# Side-chain edits in a minibinder against a DUF952 domain-containing protein

The target is a DUF952 domain-containing protein.

Target sequence: MSESRRVPERAGGAPAERIYHLTTPGEWAAATAEGAYRFSTRDRTLEEVGFVHCGHREQVLEVAERLYADSAELVLLVIDPGRLGSRVREENLEGGTELYPHVYGPLDLAAVTEAIPIRRESSGPFRLPADL

Starting binder: QSLRELIRRYFREEARLFRGVSEEDLEEFERNFLRYFLRNVLPEYGSSSFGDDEEFQREFRRRFYYFMWDFLLRVPRRQ

Predicted starting complex, target first:
């Protein structure tokens, strides 16, 4: 009877309310090497911006198209907010009506349940995985 | 010199992200951000303001990014 399984380790069993973040392959590689994700959005660091700009599933493609129009490849981080050590606020700081989850601190790598490469095909739009 | 000139320098530094945004919308960003900063951020430091120019510029730039991402996700683009 060797089963001393840790229940908190059960990845993918978190609530359906995931949040998402778009990053670059280079930023993600650096984060995995350092052991924490300390970037924000579009070549800016967490220290420069103060939060990681995240989104809900239905917001991901518009963020990709509006903020990463000149990119051919991104990495979509799937995040379990219950595993984050940092505060998450649902807000729009500019005063718009659409709210985004902002994470006020680094993304703990344990909270990143998937890191999914996404690419635009030719000069077409980005596509999410069918089972996302 | 002025806070407006500092914001316009940031627009130039982030020109790729602001491409296709009308001058009218950039001016609106400018007004709304200055209003936000002067009303909500500067008073937190009292009458002594920031301790030095470097600290002020760091905080001003950080708050600029607070506005920028949410603005860019809603603003019309001419491309």
């Amino acid at each position: 009877m060797s089963e001393s399984r840790r229940v908190p380790e059960r990845a993918g069993g978190a609530p359906a309310e995931r949040i998402y973040h778009l990053t670059t392959p280079g930023e993600w590689a650096a984060a995995t090497a350092e052991g924490a994700y300390r970037f924000s959005t579009r070549d800016r660091t967490l220290e420069e911006v103060g939060f990681v700009h995240c989104g809900h599933r239905e917001q991901v493609l518009e963020v990709a198209e509006r903020l990463y129009a000149d990119s051919a490849e991104l990495v979509l981080l799937v995040i379990d907010p219950g595993r984050l050590g940092s505060r998450v606020r649902e807000e729009n700081l500019e005063g718009g009506t659409e709210l985004y989850p902002h994470v006020y601190g680094p993304l703990d790598l344990a909270a990143v349940t998937e890191a999914i490469p996404i690419r635009r095909e030719s000069s077409g739009p980005f596509r999410l995985p069918a089972d996302l | 010199q002025s806070l407006r000139e500092l914001i316009r320098r940031y627009f130039r530094e982030e020109a790729r992200l602001f491409r296709g945004v009308s001058e009218e919308d950039l001016e609106e960003f400018e007004r709304n951000f200055l209003r936000y900063f002067l009303r909500n951020v500067l008073p937190e430091y009292g009458s002594s303001s920031f301790g030095d120019d470097e600290e002020f510029q760091r905080e001003f730039r950080r708050r600029f990014y607070y506005f920028m991402w949410d603005f860019l996700l809603r603003v019309p683009r001419r491309q």

All structures here were modeled, and every effect on binding is a prediction drawn from them, not a measurement.

## 1. N32W+R62K+Y65W

In the starting binder, Asn32 on helix 2 grazed target Glu94. On helix 3, Arg62 hydrogen-bonded to the backbone of target Glu47, Tyr65 hydrogen-bonded to target Arg44, and both rested against target Val49.

Predicted binding was weaker, and the starting design remained the parent, the best design so far. The variant could not be placed reliably, and no single edit could be blamed.

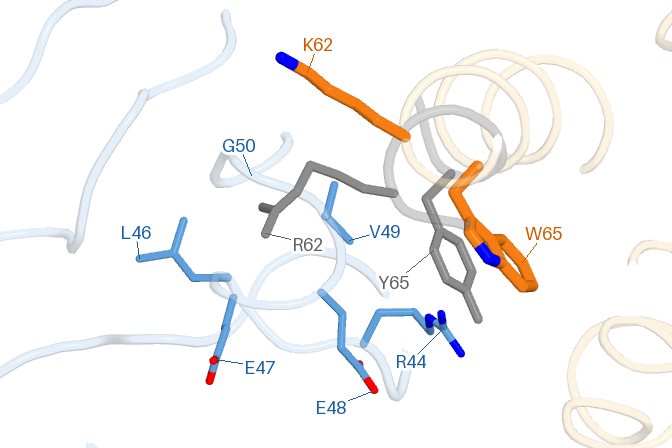
R62K and Y65W near target Arg44, Glu47 and Val49, with old side chains gray, new ones orange and target residues blue. In every panel, a dashed line is a polar contact in that particular model; the text follows the consensus of the predictions, so the two can differ.

## 2. R77K

Binder Arg77, in the tail after helix 3, lay close to the like charge of target Arg66.

Predicted binding hardly changed, and the parent was kept. Lysine only brushed target Arg66 and was still positive, so the edit probably did little to the local electrostatics.

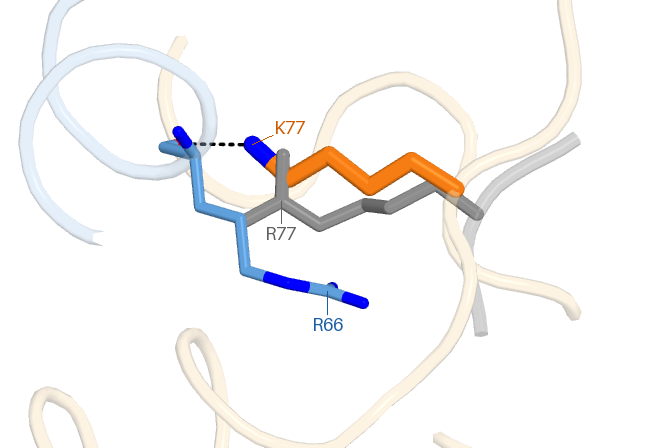
R77K beside target Arg66.

## 3. D70H

Binder Asp70, on helix 3, hydrogen-bonded to target His53 and the backbone of target Leu93, and lay against target Asn92.

The variant was expected to be a stronger binder and became the parent. Histidine hydrogen-bonded to target His53 and His102, and its packing extended to target Glu94, Tyr100 and His102. Binder Tyr66 also gained contacts along target residues 91 to 93. The imidazole ring probably filled this polar site better while removing a negative charge near target Glu94.

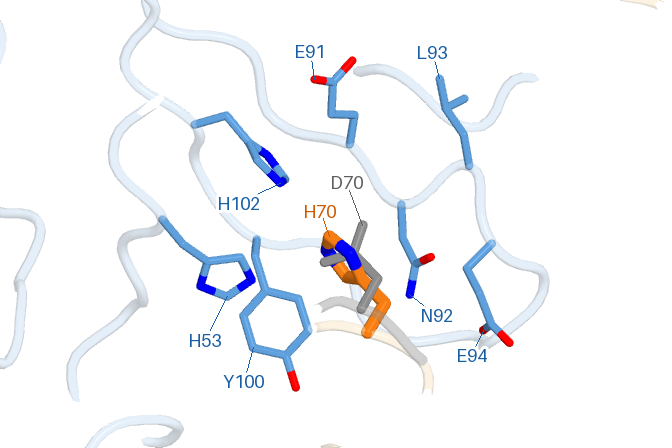
D70H among target His53, Asn92, Glu94, Tyr100 and His102.

## 4. P76S

Binder Pro76, in the tail, made only glancing contact with target Arg66.

Predicted binding was much weaker, with no trustworthy pose, and the edit was dropped. Proline restricts the backbone and may have steadied the tail, but its slight contact did not explain so large a loss.

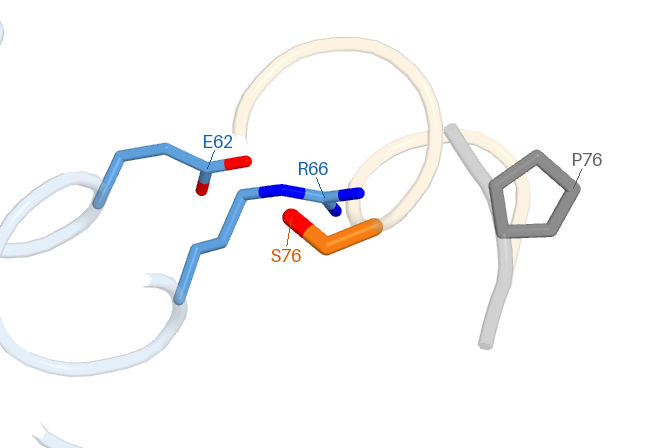
P76S near target Glu62 and Arg66, with the variant laid onto the parent's pose.

## 5. R16Q+R62M+R74K

Binder Arg16, on helix 1, formed a salt bridge with target Asp43 while lying near the positive target Arg42. Binder Arg62 rested on target Val49 and Gly50, and binder Arg74 paired with target Glu94.

These edits were expected to hurt badly and were discarded. The model gave no dependable placement. Removing positive charge at binder positions 16 and 62, both near acidic target residues, may have contributed, though the effects could not be separated.

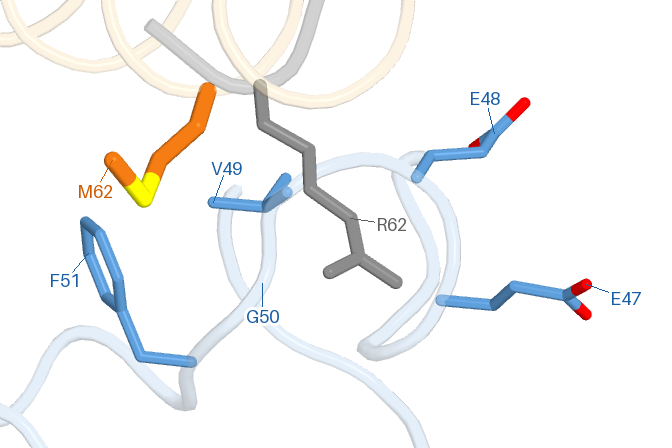
R62M beside target residues Glu47 to Phe51.

## 6. R62V

The parent's Arg62 lay across target Val49 and Gly50, next to the acidic target residues Glu47 and Glu48.

With valine, predicted binding was weaker, so arginine stayed. The new side chain touched only target Val49. It probably lacked the reach and charge that suit this edge of the site, and its beta-branched shape is also less favorable in a helix.

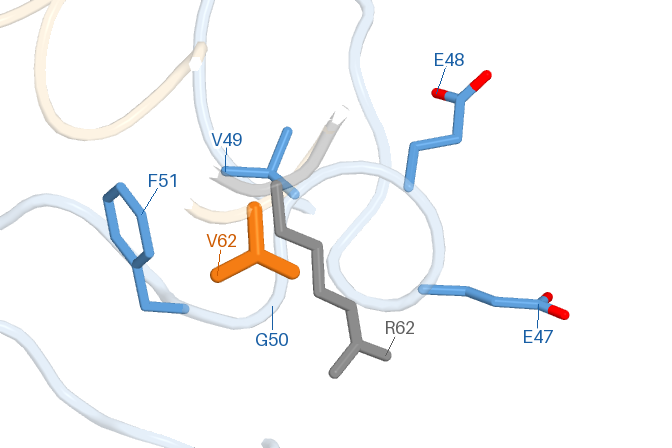
R62V near target Glu47, Glu48, Val49 and Gly50.

## 7. H70F

Binder His70 hydrogen-bonded to target His53 and His102 and nestled against target Asn92, Glu94 and Tyr100.

Phenylalanine was expected to make a far weaker binder and was rejected. Its position in the complex was uncertain. A larger ring without nitrogens cannot make histidine's hydrogen bonds, which suggested that the site needed a compact polar group and that aromatic surface alone was insufficient.

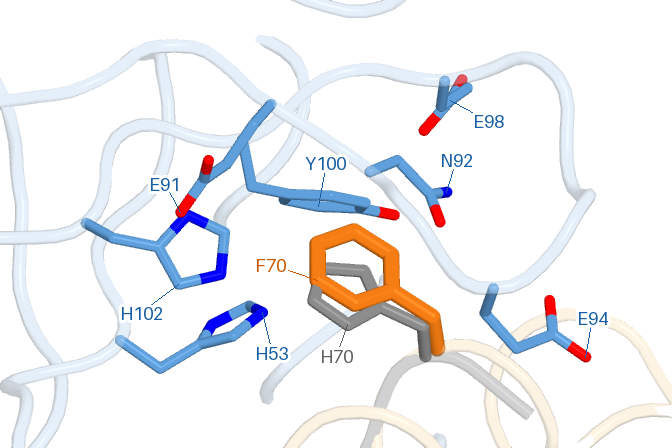
H70F near target His53, Tyr100 and His102, with the variant laid onto the parent's pose.

## 8. L17I+F67G+F71W

Binder Leu17, on helix 1, leaned on target Arg42. On helix 3, Phe67 covered target Leu93 and Glu94, while Phe71 just reached target Glu94.

The combination was expected to hurt, and the parent stood. Binder Ile17 still met target Arg42, but neither Gly67 nor Trp71 held a steady contact with the target. Glycine removed a packing surface and tends to loosen helices, making it a plausible but unproven cause.

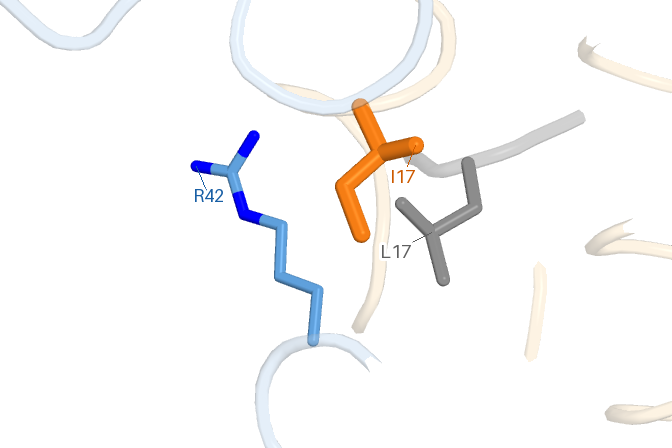
L17I beside target Arg42.

## 9. N40K

Binder Asn40, on helix 2, had no lasting contact with the target.

Predicted binding was stronger, and Lys40 was carried into the new parent. The lysine only skimmed target Glu94. Elsewhere, binder Leu17 gained contact with target Leu67 and binder His70 with target Leu93, while binder Tyr66 and Phe67 lost some contacts. Attraction to target Glu94 may have helped, although the contacts offered no clear explanation.

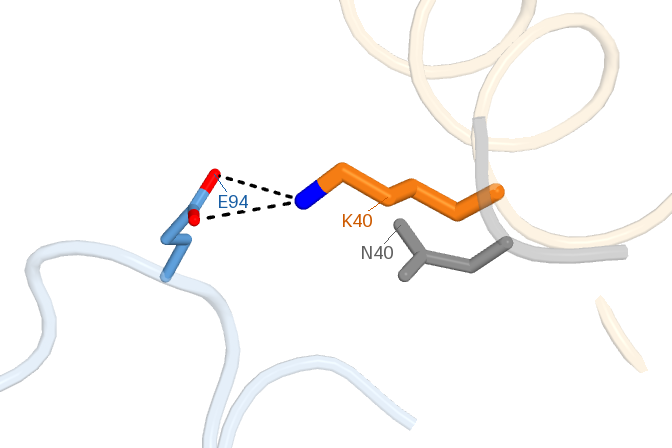
N40K near target Glu94.

## 10. P76S

In the parent that now carried Lys40, binder Pro76 did not touch the target consistently.

This time predicted binding was about the same, and proline was retained. Serine settled against target Arg66, and binder Arg77 formed a salt bridge with target Glu62, but binder Leu73 and Val75 lost their backbone hydrogen bonds to target Arg66. Gains and losses may have canceled. The contrast with step 4 showed that an edit's predicted effect can depend on its parent.

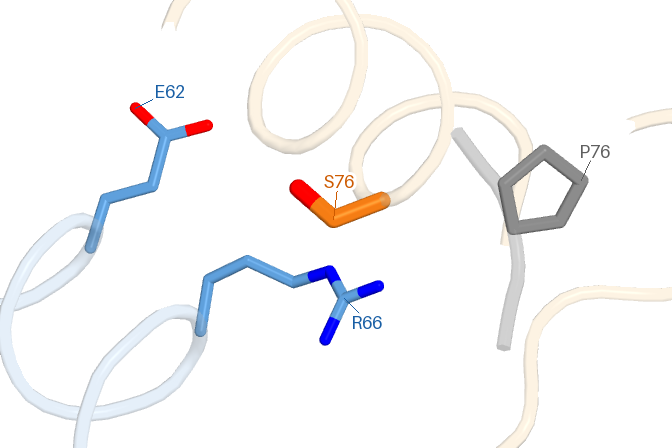
P76S near target Glu62 and Arg66.

## 11. R63Q+H70Y+F71M

On binder helix 3, Arg63 made no steady target contact and Phe71 lightly touched target Leu93. Binder His70 now hydrogen-bonded to target Asn92 and His102 and lay against target Leu93 and Tyr100.

Much weaker binding was predicted, no convincing pose emerged, and the parent was unchanged. Tyrosine can hydrogen-bond, but its hydroxyl projects well beyond histidine's nitrogens. A poor fit at binder position 70 would agree with step 7, though the other edits may have shared the blame.

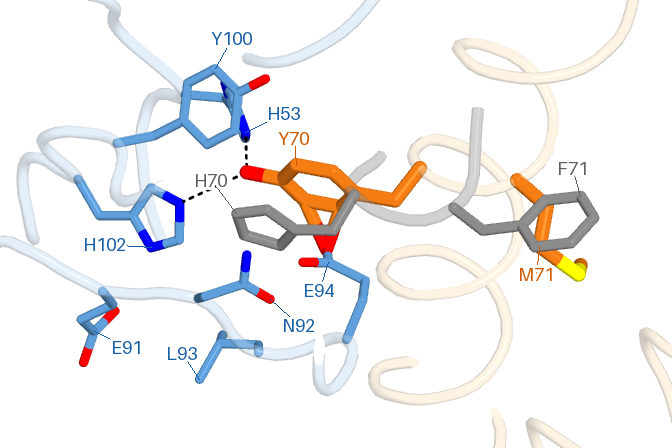
H70Y and F71M near target Asn92, Leu93, Tyr100 and His102.

## 12. R62T

Binder Arg62 hydrogen-bonded to the backbone of target Glu47 and stretched over target Val49 and Gly50.

Threonine was expected to hurt greatly and was not kept. It reached only target Val49, and binder His70 lost its hydrogen bond to target Asn92. Like valine, threonine is short, uncharged and beta-branched, and its hydroxyl apparently could not substitute for arginine's long, charged side chain.

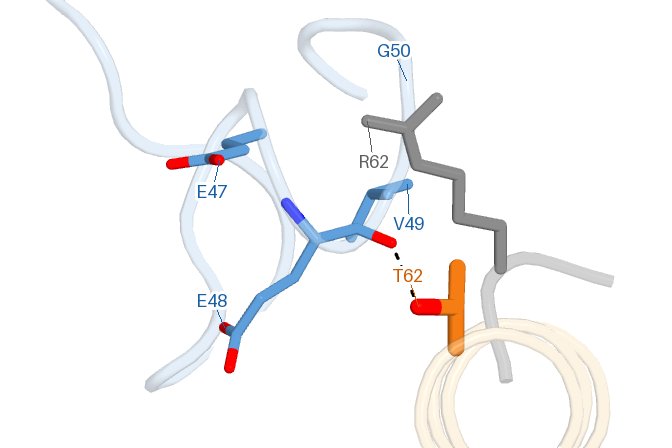
R62T near target Glu47, Val49 and Gly50.

## 13. Y66L+W69Q+R74N

Binder Tyr66 sat against target Phe51, Glu91, Leu93 and His102, and binder Trp69 against target His53, Val63 and Leu67. Binder Arg74 made only light contacts, including one with target Glu94.

The variant was expected to be a much weaker binder and was set aside. It could not be positioned with confidence. Putting polar glutamine against a partly hydrophobic patch, or removing the charge near target Glu94, could each have been costly.

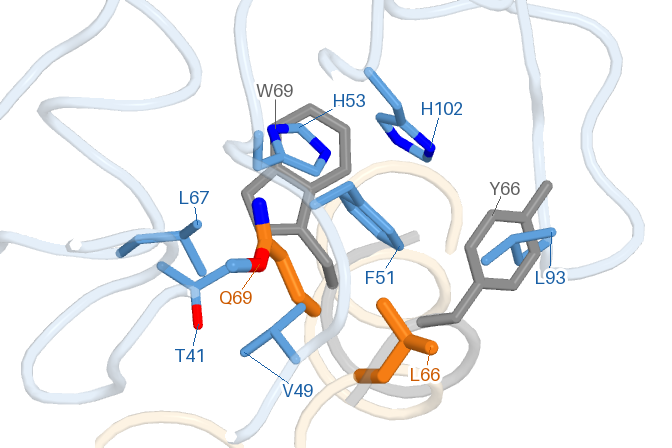
Y66L and W69Q near target Phe51, His53, Leu67 and Leu93.

## 14. Y66Q+W69I+R77K

Binder Tyr66 again started against target Phe51 and Leu93, and binder Trp69 against target His53, Val63 and Leu67. Binder Arg77 hydrogen-bonded to the backbone of target Arg66, close to its positive side chain.

Predicted binding was stronger, and all three edits passed into the new parent. Binder Gln66 hydrogen-bonded to the backbone of target Val49 while keeping contact with target Phe51 and Leu93. Binder Ile69 fitted against target Thr41 and His53, and Lys77 grazed target Arg66. Binder Phe67, His70 and Phe71 all gained contact with target Glu94.

The smaller side chains may have let helix 3 seat better. R77K alone had made little difference on an earlier parent, which pointed toward the other edits without isolating either.

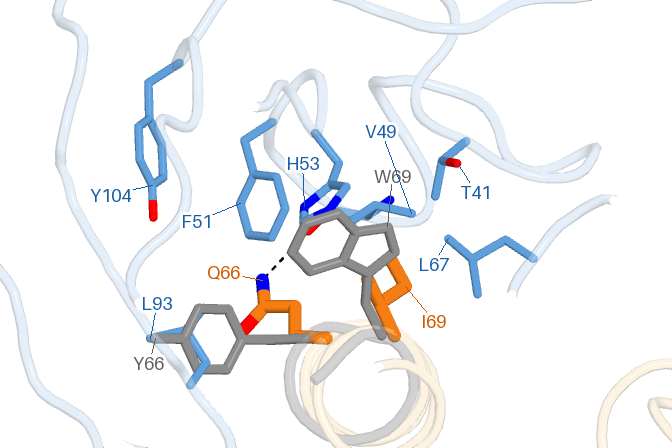
Y66Q and W69I near target Thr41, Val49, Phe51, His53 and Leu93.

## 15. E14D+K40H+F71Y

Binder Glu14, on helix 1, formed a salt bridge with target Arg44. Binder Lys40 had no steady target contact in this parent, and binder Phe71 rested on target Glu94.

Together the edits were expected to hurt, and none was adopted. Binder Asp14 kept the salt bridge, Tyr71 still met target Glu94, and His40 stayed clear of the target. The contacts therefore did not explain the loss, though giving up lysine's charge may have undone the gain of step 9.

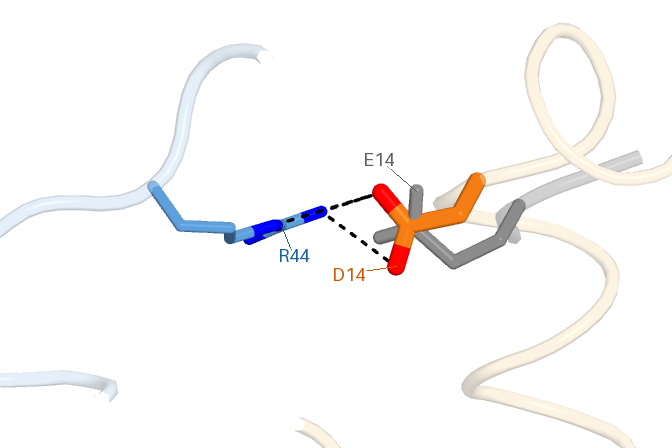
E14D beside target Arg44.

## 16. R62K

Binder Arg62 now lay along target Glu48 and Val49.

Lysine left predicted binding essentially unchanged, and the parent was retained. It touched the same target residues. Set beside the valine and threonine results, this suggested that length and positive charge mattered more than arginine's guanidinium group.

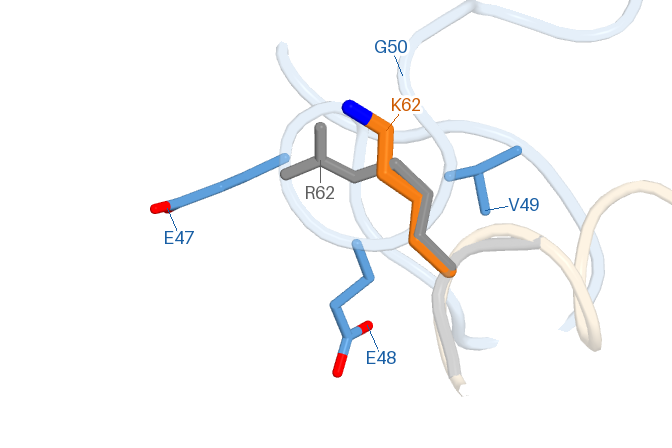
R62K beside target Glu48 and Val49.

## 17. R74Q

Binder Arg74, at the end of helix 3, formed a salt bridge with target Glu94.

The glutamine variant was expected to be a weaker binder, so arginine remained. Glutamine still hydrogen-bonded to target Glu94, but binder Phe71 lost its contact there. A neutral hydrogen bond was probably an incomplete replacement for the charge pair.

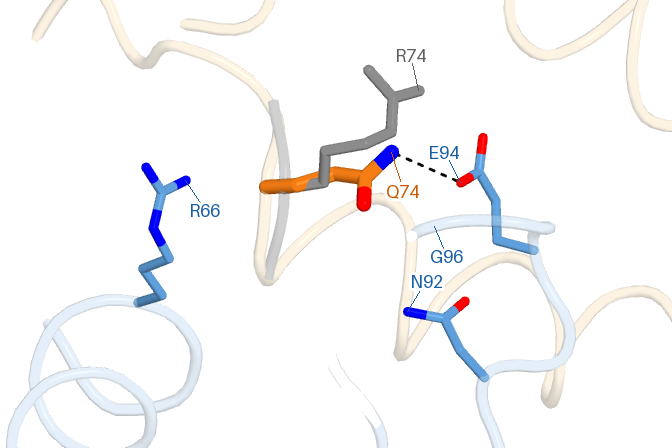
R74Q near target Arg66 and Glu94.

## The resulting design

The best design came from step 14 and carried N40K+Y66Q+W69I+D70H+R77K. Its predicted binding was much stronger than that of the starting binder, and its interface was modeled with confidence.

Final binder: QSLRELIRRYFREEARLFRGVSEEDLEEFERNFLRYFLRKVLPEYGSSSFGDDEEFQREFRRRFYQFMIHFLLRVPKRQ

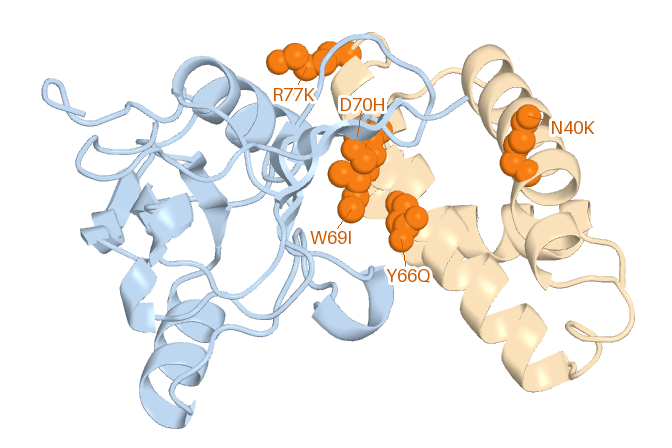
The final complex, with the target pale blue, the binder pale orange and side chains that differ from the start as orange spheres.

## What the predictions favor against this target

Binder helix 3 carried most of the interface. At its position 70, the predictions favored histidine, a compact polar ring able to hydrogen-bond to target His102 beside target Tyr100. They also favored a long, positive side chain at binder position 62, near target Glu48 and Val49, and arginine at binder position 74, opposite target Glu94. Lysine at binder position 40 was expected to help despite little direct contact.

Binder positions 66 and 69 did not need large aromatics. Glutamine reaching the backbone of target Val49 and isoleucine against target Thr41 and His53 were favored, though only tested together.

Other contacts persisted without being tested singly. Binder Glu14 and Tyr65 engaged target Arg44, Leu17 met target Arg42, and Phe67 lay against target Glu94. Binder Leu72 and Leu73 covered target Leu67 and, with Val75, offered backbone hydrogen bonds to target Arg66.

On the binder, the predictions argued against short, beta-branched residues at 62, phenylalanine or a return to aspartate at 70, and neutral glutamine at 74. Tyrosine at 70 and glycine at 67 were also suspect, although each appeared only alongside other edits.